The target is the coenzyme PQQ biosynthesis protein PqqD from Streptococcus.

Target sequence: MYTFSNNISWQKINDYIYIVNESTGQIYYLDHISKYIWEAIDNSIEISSVIQELSDTYNLNNAQLNKDVFSFLIELQKEGLLL

Starting minibinder sequence: NKLEKIAAALLKSMMQYPEEREKSENWKLRSFIFEKFAEKDFDVSAYLEKEYGLSPEEIKEVARYFRKEMKKVAEEEEEEEEEEEEEEEEEEEQ

Predicted structure:
Amino acid sequence: MYTFSNNISWQKINDYIYIVNESTGQIYYLDHISKYIWEAIDNSIEISSVIQELSDTYNLNNAQLNKDVFSFLIELQKEGLLL
Amino acid sequence: NKLEKIAAALLKSMMQYPEEREKSENWKLRSFIFEKFAEKDFDVSAYLEKEYGLSPEEIKEVARYFRKEMKKVAEEEEEEEEEEEEEEEEEEEQ
């Protein structure tokens, strides 16, 4: 289970998510699958369920998608956006 | 104020051409996943330093104004979506 950092602000605007890390001043945007994953975290949806839904929706290899999604989550943690 | 204008311009630039980004969803979607993972560290701070010569403190101020602009734009979008345009009418008027 992933939790948003206490030092960020984010908003959904025109089908994009914009994120500010208030500790660093870094600004990010997420779209497509990145946005979907972020929203799933916001709704407390298990990552395994997110991976399965993405695999089914986009006809993607589940094992490769698993690696890609967790790599993305690790990068969000490195950027201080997730705890 | 100059930093606030920079923050608004940055937000507008980042919002520009969203449809262009969605043109290539099948094969590019898989590349897009890898690109987004590699580009999660898009360095707006380095951009602001190079393009506008901003100091680290000024970059943090731009980020604070960017947050306010994000909230303002999101509130405006909610108001448009929520009510008065008759929900079926084209917006044309107000």
């Amino acid at each position: 289970m992933y939790t948003f950092s206490n030092n960020i602000s984010w908003q959904k605007i025109n089908d994009y998510i914009y994120i500010v890390n208030e500790s660093t001043g870094q600004i990010y945007y997420l779209d497509h699958i990145s946005k979907y994953i972020w929203e799933a975290i916001d709704n407390s949806i298990e990552i395994s369920s997110v991976i399965q839904e993405l695999s089914d929706t986009y006809n993607l290899n589940n094992a490769q998608l698993n690696k890609d999604v967790f790599s993305f989550l690790i990068e969000l943690q490195k950027e201080g956006l997730l705890l | 104020n100059k930093l606030e204008k920079i923050a608004a311009a940055l937000l507008k630039s980042m919002m520009q051409y969203p449809e262009e980004r969605e043109k290539s969803e099948n094969w590019k979607l898989r590349s897009f996943i890898f690109e987004k993972f590699a580009e999660k560290d898009f360095d707006v701070s380095a951009y602001l330093e190079k393009e506008y010569g901003l100091s680290p403190e000024e970059i943090k101020e731009v980020a604070r104004y960017f947050r306010k602009e994000m909230k303002k734009v999101a509130e405006e979008e909610e108001e448009e979506e929520e009510e008065e345009e008759e929900e079926e009418e084209e917006e044309e008027e107000q």

All structures and changes in binding described here are computed, and none was measured in the lab.

## Round 1

What follows from R30L/F32P/I33R, in the loop after the binder's first helix? Predicted affinity increases, and this design becomes the parent sequence.

Binder L30 brushes target L60, where arginine had no steady partner. F32 lay against target D31, whereas P32 sits lightly by target D68. Position 33 has no lasting contact before or after. Binder F34 now meets target I33 and I37, and binder E22 hydrogen-bonds to target Y16. The loop may settle better on a hydrophobic patch, though no single replacement can be credited.

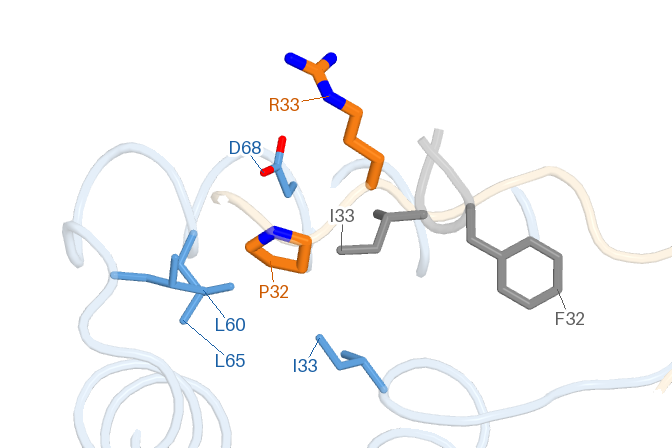
F32P/I33R near target I33, L60, L65 and D68, with the old binder laid onto the new pose, old side chains gray, new ones orange and target residues blue. Only one of the repeated predictions is pictured each time, with dashes for its possible hydrogen bonds; only those that persist from model to model count as bonds in the text.

## Round 2

How does the first helix respond to M14T/P18A? The pair is predicted to boost binding and is carried forward.

Binder position 14 trades target I27 for Y18, while binder L10 picks up I27. A18 keeps the proline's contacts with target Y16 and Y29, including a backbone hydrogen bond to Y16. Binder M15 and R21 lose target I13 and Y29, respectively. Alanine suits a helix better than proline, which may help, but the two effects are not separated.

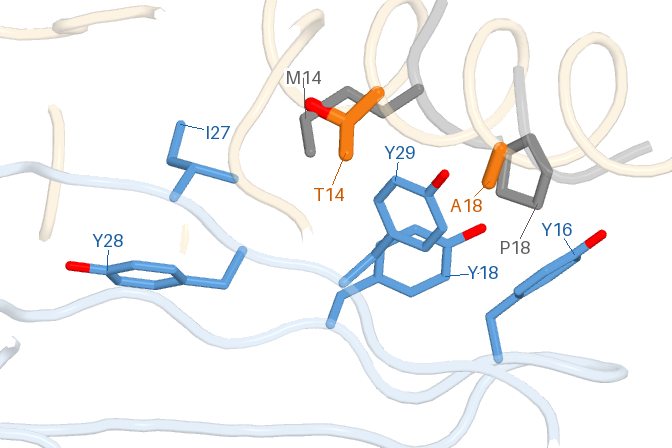
M14T/P18A with target Y16, Y18, I27, Y28 and Y29.

## Round 3

What does L30I/V44T do in the loop and second helix? It is predicted to be tolerated, without benefit, so the parent sequence stays.

Binder I30 loses the light touch on target L60. T44 keeps valine's contacts with target Q26 and I27 and adds hydrogen bonds to Q26 and the I27 backbone.

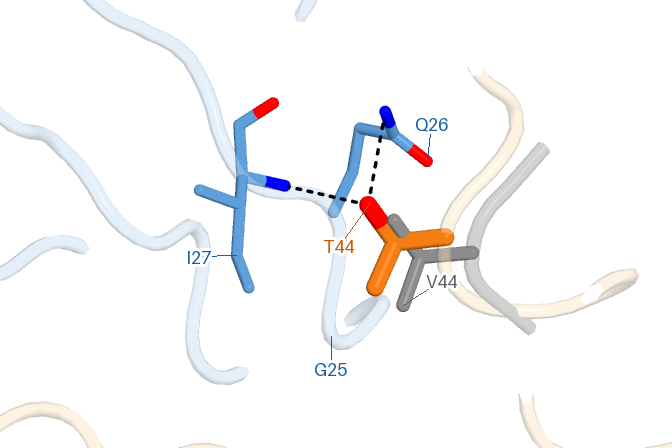
V44T with target G25, Q26 and I27.

## Round 4

And V44T by itself? Predicted affinity is essentially unchanged, and the replacement is not kept.

Binder T44 again hydrogen-bonds to the backbone of target I27. Threonine has nearly the shape of valine, and its hydroxyl probably gains about as much from the target as it gives up with water.

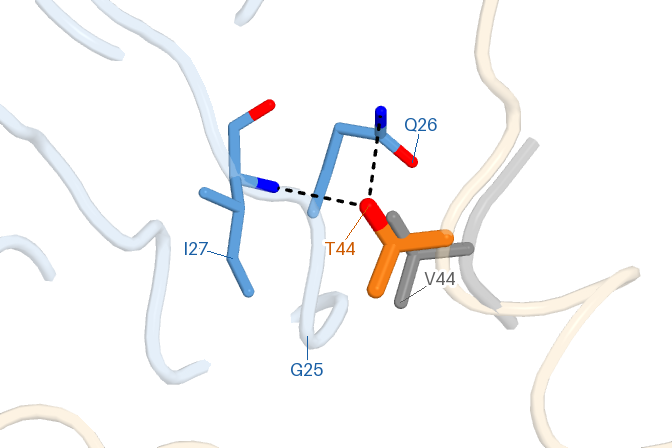
V44T alone beside target G25, Q26 and I27.

## Round 5

Does F37Y/K60R, in the loop and third helix, alter the complex? Predicted binding holds level, and the parent sequence remains.

Binder Y37 rests on target F72, where F37 had no steady contact, and R60 meets target S23 as lysine did. Both replacements preserve the side chain's character, and the added aromatic contact brings no evident gain.

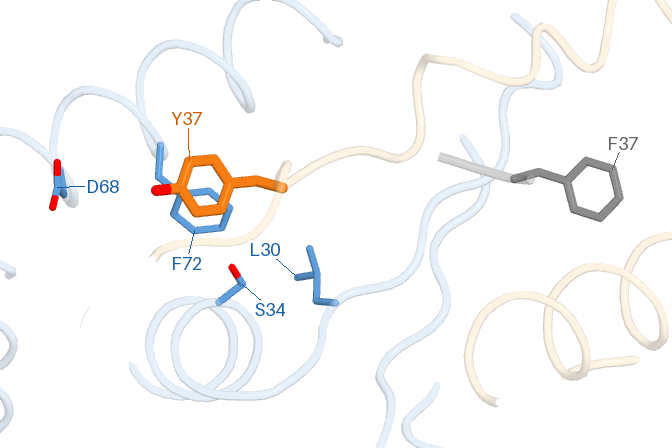
F37Y near target L30, S34, D68 and F72, with the old binder laid onto the new pose.

## Round 6

How does S45H/R67K/K71L fare in the second and third helices? It gives a poorer predicted binder and is dropped.

Binder H45 only skims target T24 and Q26, like serine. K67 keeps the salt bridge to target E22 and the contact with S9, but no longer lies against E22. L71 has less contact with target Q11 than lysine had, and binder K60 and A63 lose target S23 and E22. The third helix seems to sit less snugly on this polar surface.

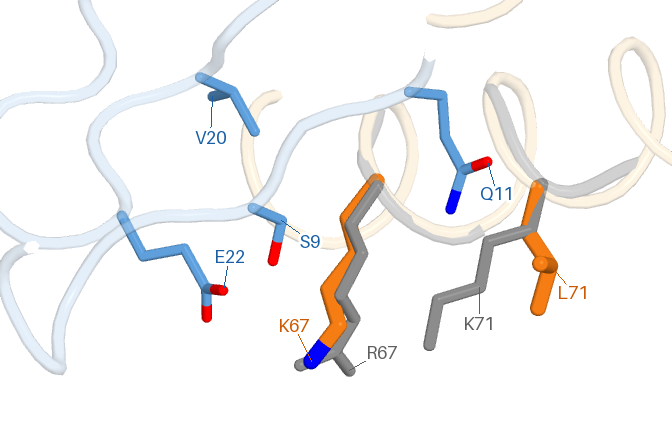
R67K/K71L with target S9, Q11, V20 and E22.

## Round 7

What happens with L10N/P32L/M70F, spanning the first helix, loop and third helix? The set is predicted to be severely damaging and is discarded.

No reliable bound arrangement emerges, so only the old contacts can guide us. Binder L10 covered target I27, P32 met target I33 and D68, and M70 lay across target S9, W10, Q11 and Y18. A polar asparagine, a less constrained loop or a rigid ring in place of flexible methionine could each be responsible.

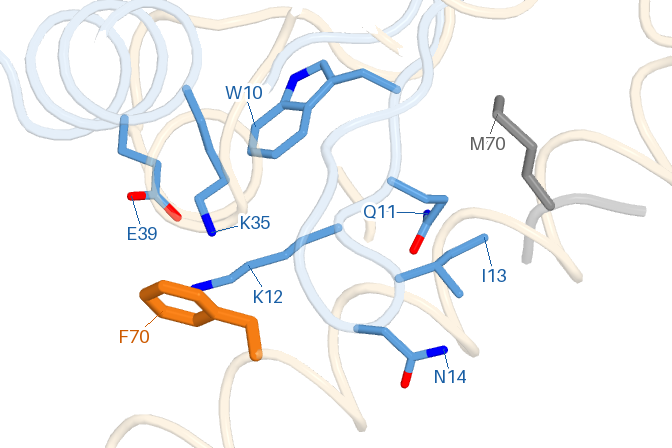
M70F near target W10, Q11, K12 and I13, with the variant laid onto the earlier design's pose.

## Round 8

What is the effect of E22R/E35S/A63M, across the same three segments? Predicted affinity decreases sharply, and the parent sequence stands.

Binder R22 meets target Y16 and removes a like-charge pairing with target D31, which might seem helpful. However, S35 loses the glutamate's contact with target Y29, and M63 reaches target I27 where alanine sat against target E22. Binder V44 also loses its backbone hydrogen bond to target Q26. The longer methionine may wedge the surfaces apart, though it is not tested alone.

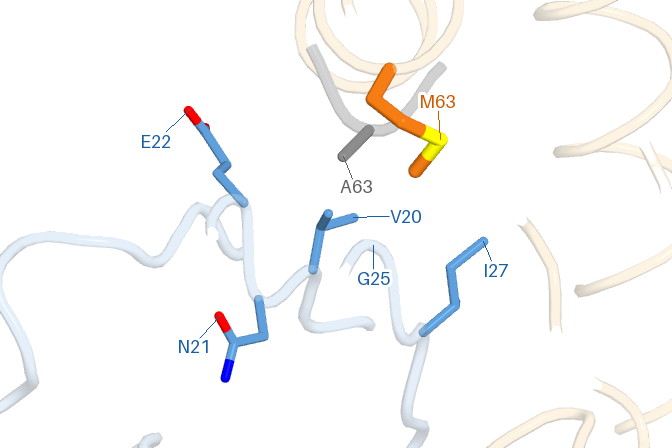
A63M with target V20, N21, E22, G25 and I27.

## Round 9

What does S45P do in the second helix? It is predicted to stabilize the complex and joins the parent sequence.

Serine only grazed target T24 and Q26, whereas binder P45 sits firmly against G25 and Q26. Binder K60 loses target S23. This gain belongs to one replacement. Proline's compact ring probably fits against the side-chain-free glycine, and it may also steady the binder's backbone.

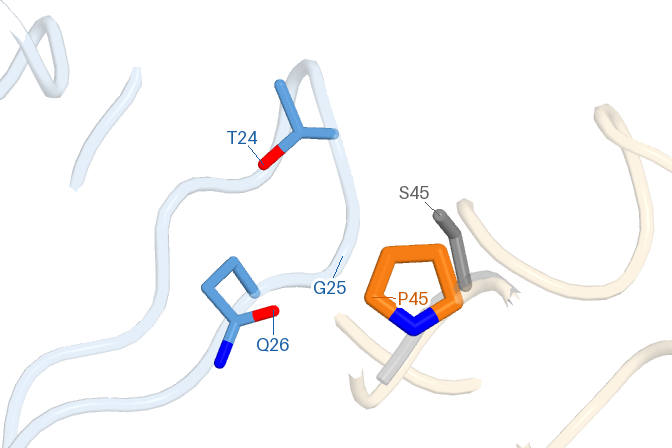
S45P with target T24, G25 and Q26.

## Round 10

How does E35Y/K40Q/V44T perform in the loop and second helix? Predicted binding is about the same, and none is adopted.

Binder Y35 brushes target S71 and F72, where glutamate had no steady partner. Q40 exchanges lysine's salt bridge to target E79 for a hydrogen bond to the target I27 backbone. T44 adds its earlier hydrogen bonds. These gains and losses may simply cancel.

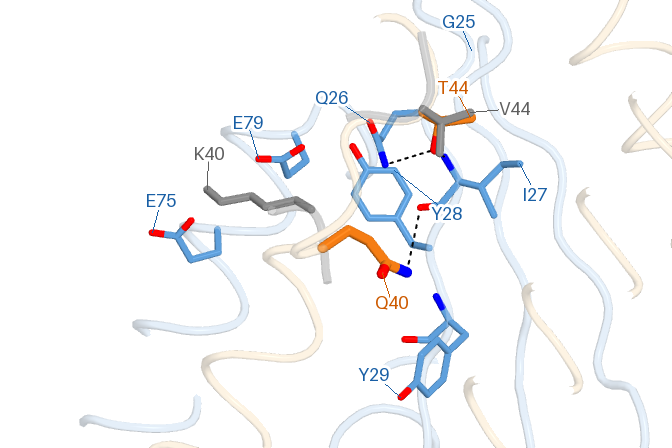
K40Q/V44T with target G25, Q26, I27, Y28 and E79.

## Round 11

What about E35Y/V44T, leaving binder K40 in place? The pair is predicted to be neutral and is set aside.

Binder Y35 now lies against target D68, and T44 hydrogen-bonds to target Q26 and I27. The salt bridge from binder K40 to target E79 disappears even with lysine present, suggesting that it matters little. Y35 seems to have no settled site in this loop.

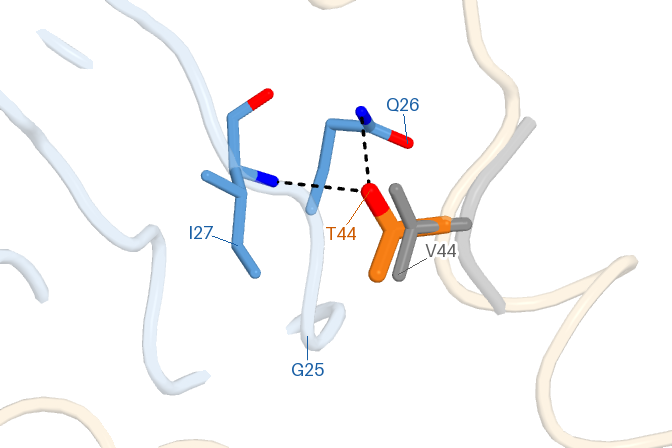
V44T next to target G25, Q26 and I27.

## Round 12

Does D43S, just before the second helix, matter? It is predicted to be tolerated, with no gain, and the parent sequence is retained.

Either side chain makes only glancing contact with target Q26. Binder K60 regains target S23 while K40 loses target E79. The charge at binder position 43 appears unimportant.

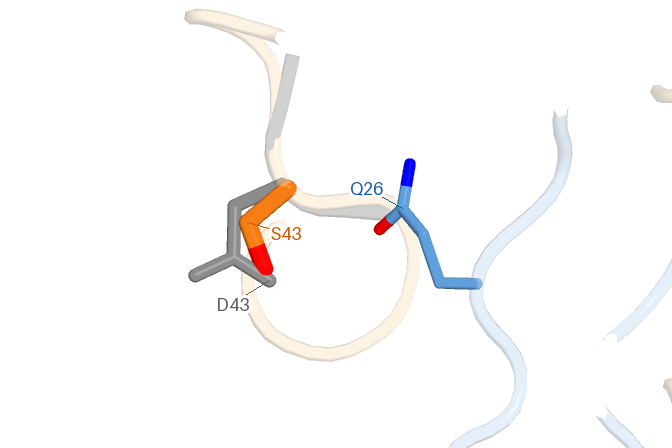
D43S with target Q26.

## Round 13

What comes of S31K/F34V/E35Y, all in the loop? The combination is predicted to be advantageous and becomes the parent sequence.

Binder K31 reaches the acidic target D68, where serine had no steady contact. F34 lay on target I33, I37, D68 and V69, but V34 occupies a different hydrophobic site among target Y28, L30, E75 and L76. Binder Y35, unlike the unengaged glutamate, rests on target Y29 and pairs with it backbone to backbone. Binder F37 and K40 lose target F72 and E79.

The loop appears to have shifted to run along the target's strand. E35Y brought no gain in rounds 10 and 11, so any benefit from it probably depends on its new neighbors.

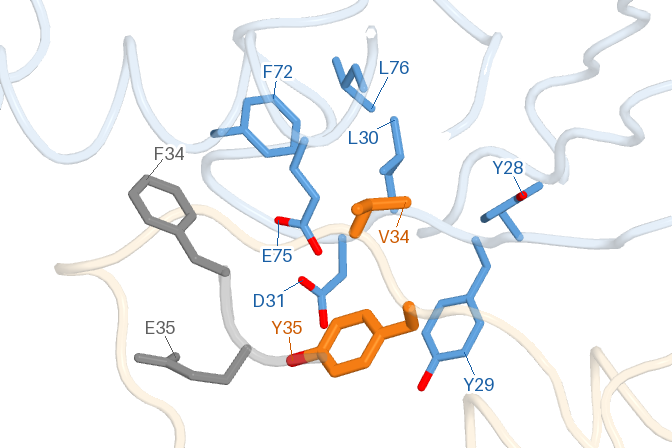
F34V/E35Y near target Y28, Y29, L30, E75 and L76, with the old binder laid onto the new pose.

## Round 14

How does Y17Q/D43S fare, in the first helix and loop? Predicted affinity hardly moves, and the pair is left behind.

Binder Y17 lay against target Y29, which Q17 only brushes, and S43 stays at the edge of target Q26. Binder W27 loses target H32, while V44 gains G25. The aromatic contact from position 17 seems dispensable here.

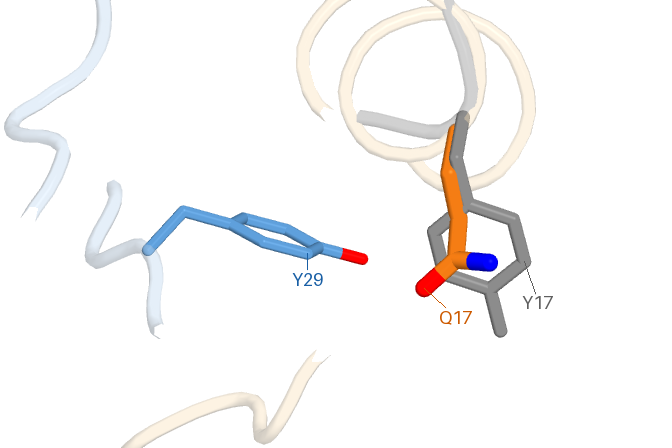
Y17Q with target Y29.

## Round 15

And Y17Q/K28S/E93N, which also reaches the loop and the binder's far end? It is predicted to diminish binding and is not kept.

Binder Q17 again skims target Y29, and positions 28 and 93 have no steady contact before or after. Binder F37 loses a backbone hydrogen bond to target Q26. Since Y17Q was tolerated in round 14, an indirect effect on the loop is plausible, but the contacts do not identify the cause.

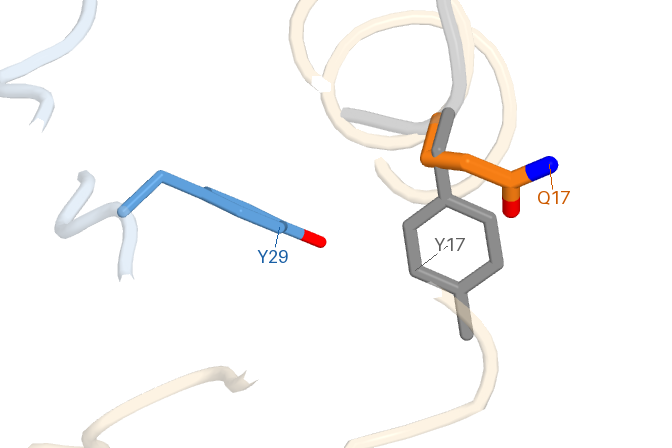
Y17Q beside target Y29.

## Round 16

What does W27A/L30R/Y35K do to the loop? It is predicted to destabilize the complex, so the parent sequence stays.

Binder A27 loses tryptophan's hydrogen bond and packing with target H32, and R30 loses target L60. K35 only grazes target Y29, S34 and E75, without tyrosine's backbone pairing. The binder shifts on the target, probably because several aromatic and hydrophobic supports go at once.

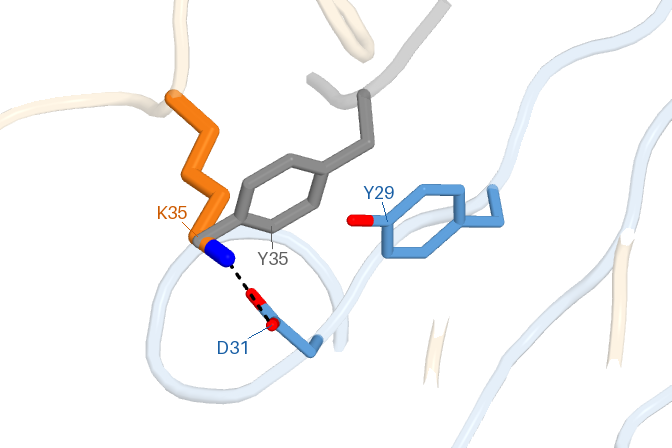
Y35K near target Y29 and D31, with the old binder laid onto the new pose.

## Round 17

What is the result of E22I/A63K, in the first and third helices? This is a far poorer predicted binder and is discarded.

The complex cannot be placed with confidence. Binder E22 hydrogen-bonded to target Y16, which an isoleucine side chain cannot do, and A63 sat against target E22. Lysine might complement that acid but may not fit. Both this round and round 8 change positions 22 and 63 together, so neither can be singled out.

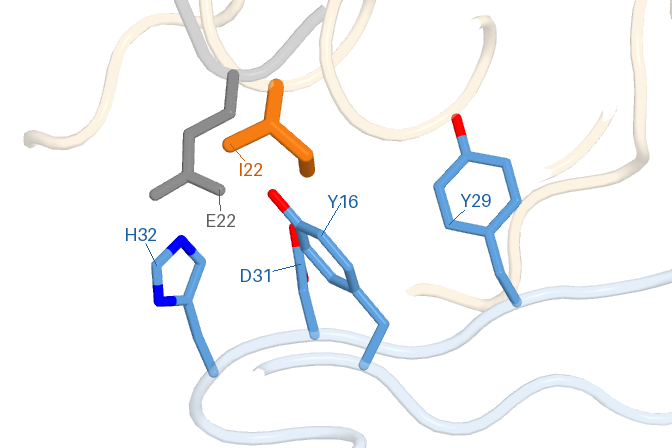
E22I with target Y16, Y29, D31 and H32.

## Round 18

How does E19D/L29A/R67E fare across the first helix, loop and third helix? Predicted affinity decreases, and the set is dropped.

Binder position 19 remains marginal to target Y16. A29 loses leucine's contacts with target I33 and Y58. E67 hydrogen-bonds to target S9, but puts a negative charge near target E22 where arginine made a salt bridge. Both lost hydrophobic cover and charge repulsion could contribute.

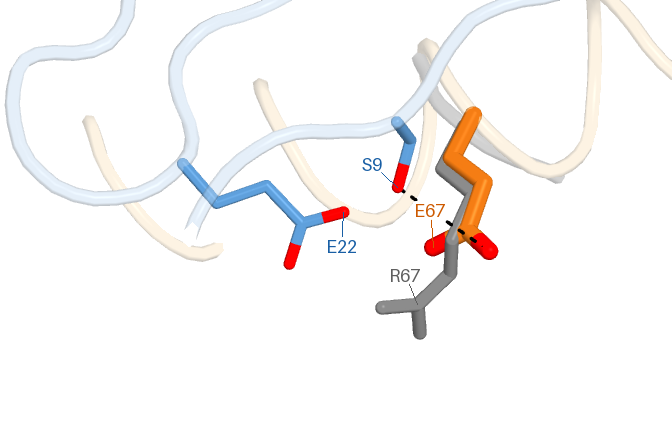
R67E with target S9 and E22.

## Round 19

What follows from E19S/I59P/R64K, in the first and third helices? It is predicted to be damaging and is not adopted.

Binder positions 19, 59 and 64 make only light contact before and after, with target Y16, G25 and E22 respectively. The main losses lie elsewhere: binder T14 leaves target I27, P32 leaves S34, and F37 loses its backbone hydrogen bond to Q26. Proline may distort the third helix, though the local contacts do not explain the result.

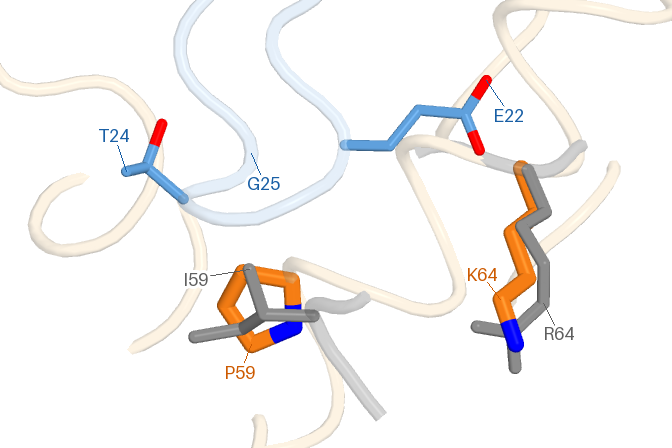
I59P/R64K with target E22, T24 and G25.

## The resulting design

The best design is the parent sequence from round 13, a far better predicted binder than the start, with a confidently modelled interface. It carries M14T/P18A/R30L/S31K/F32P/I33R/F34V/E35Y/S45P.

Final sequence: NKLEKIAAALLKSTMQYAEEREKSENWKLLKPRVYKFAEKDFDVPAYLEKEYGLSPEEIKEVARYFRKEMKKVAEEEEEEEEEEEEEEEEEEEQ

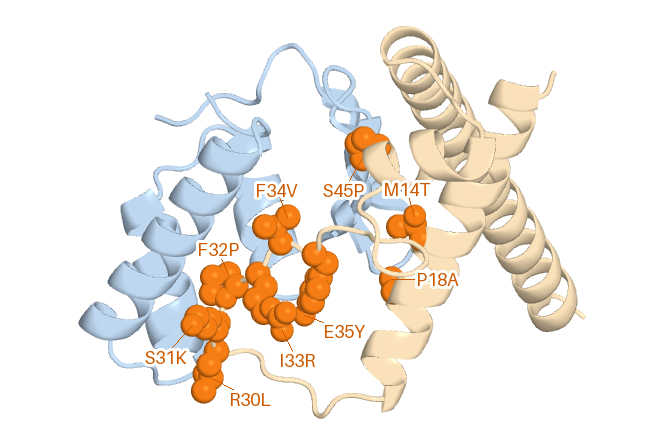
The whole final complex, with the target pale blue, the binder pale orange and side chains that differ from the start as orange spheres.

## What the target wants

The predictions favor covering the target's strands around Y16, Y18, I27 and Y29 with hydrophobic or compact side chains, as binder L10, T14, A18, F66 and M70 do. They favor a loop that pairs its backbone with target I27 and Y29 through binder F37 and Y35. Small nonpolar residues fit beside it, with binder P32 at target I33 and I37 and V34 at target L30 and L76, while binder L29 covers target I33 and Y58.

Proline at binder position 45, against target G25 and Q26, is the only gain traced to a single replacement. Position 44 accepts valine or threonine, and the extra hydrogen bonds bring no predicted benefit. At the polar edges, the favored design places binder R67, K31 and K36 by target E22, D68 and E79, and binder E22 by target Y16.

On evidence from combined replacements, the predictions argue against enlarging binder A63 while replacing E22, putting an acid at 67 or a proline at 59, and stripping the loop of its aromatic and hydrophobic side chains. They also disfavor changing binder L10, P32 and M70 together.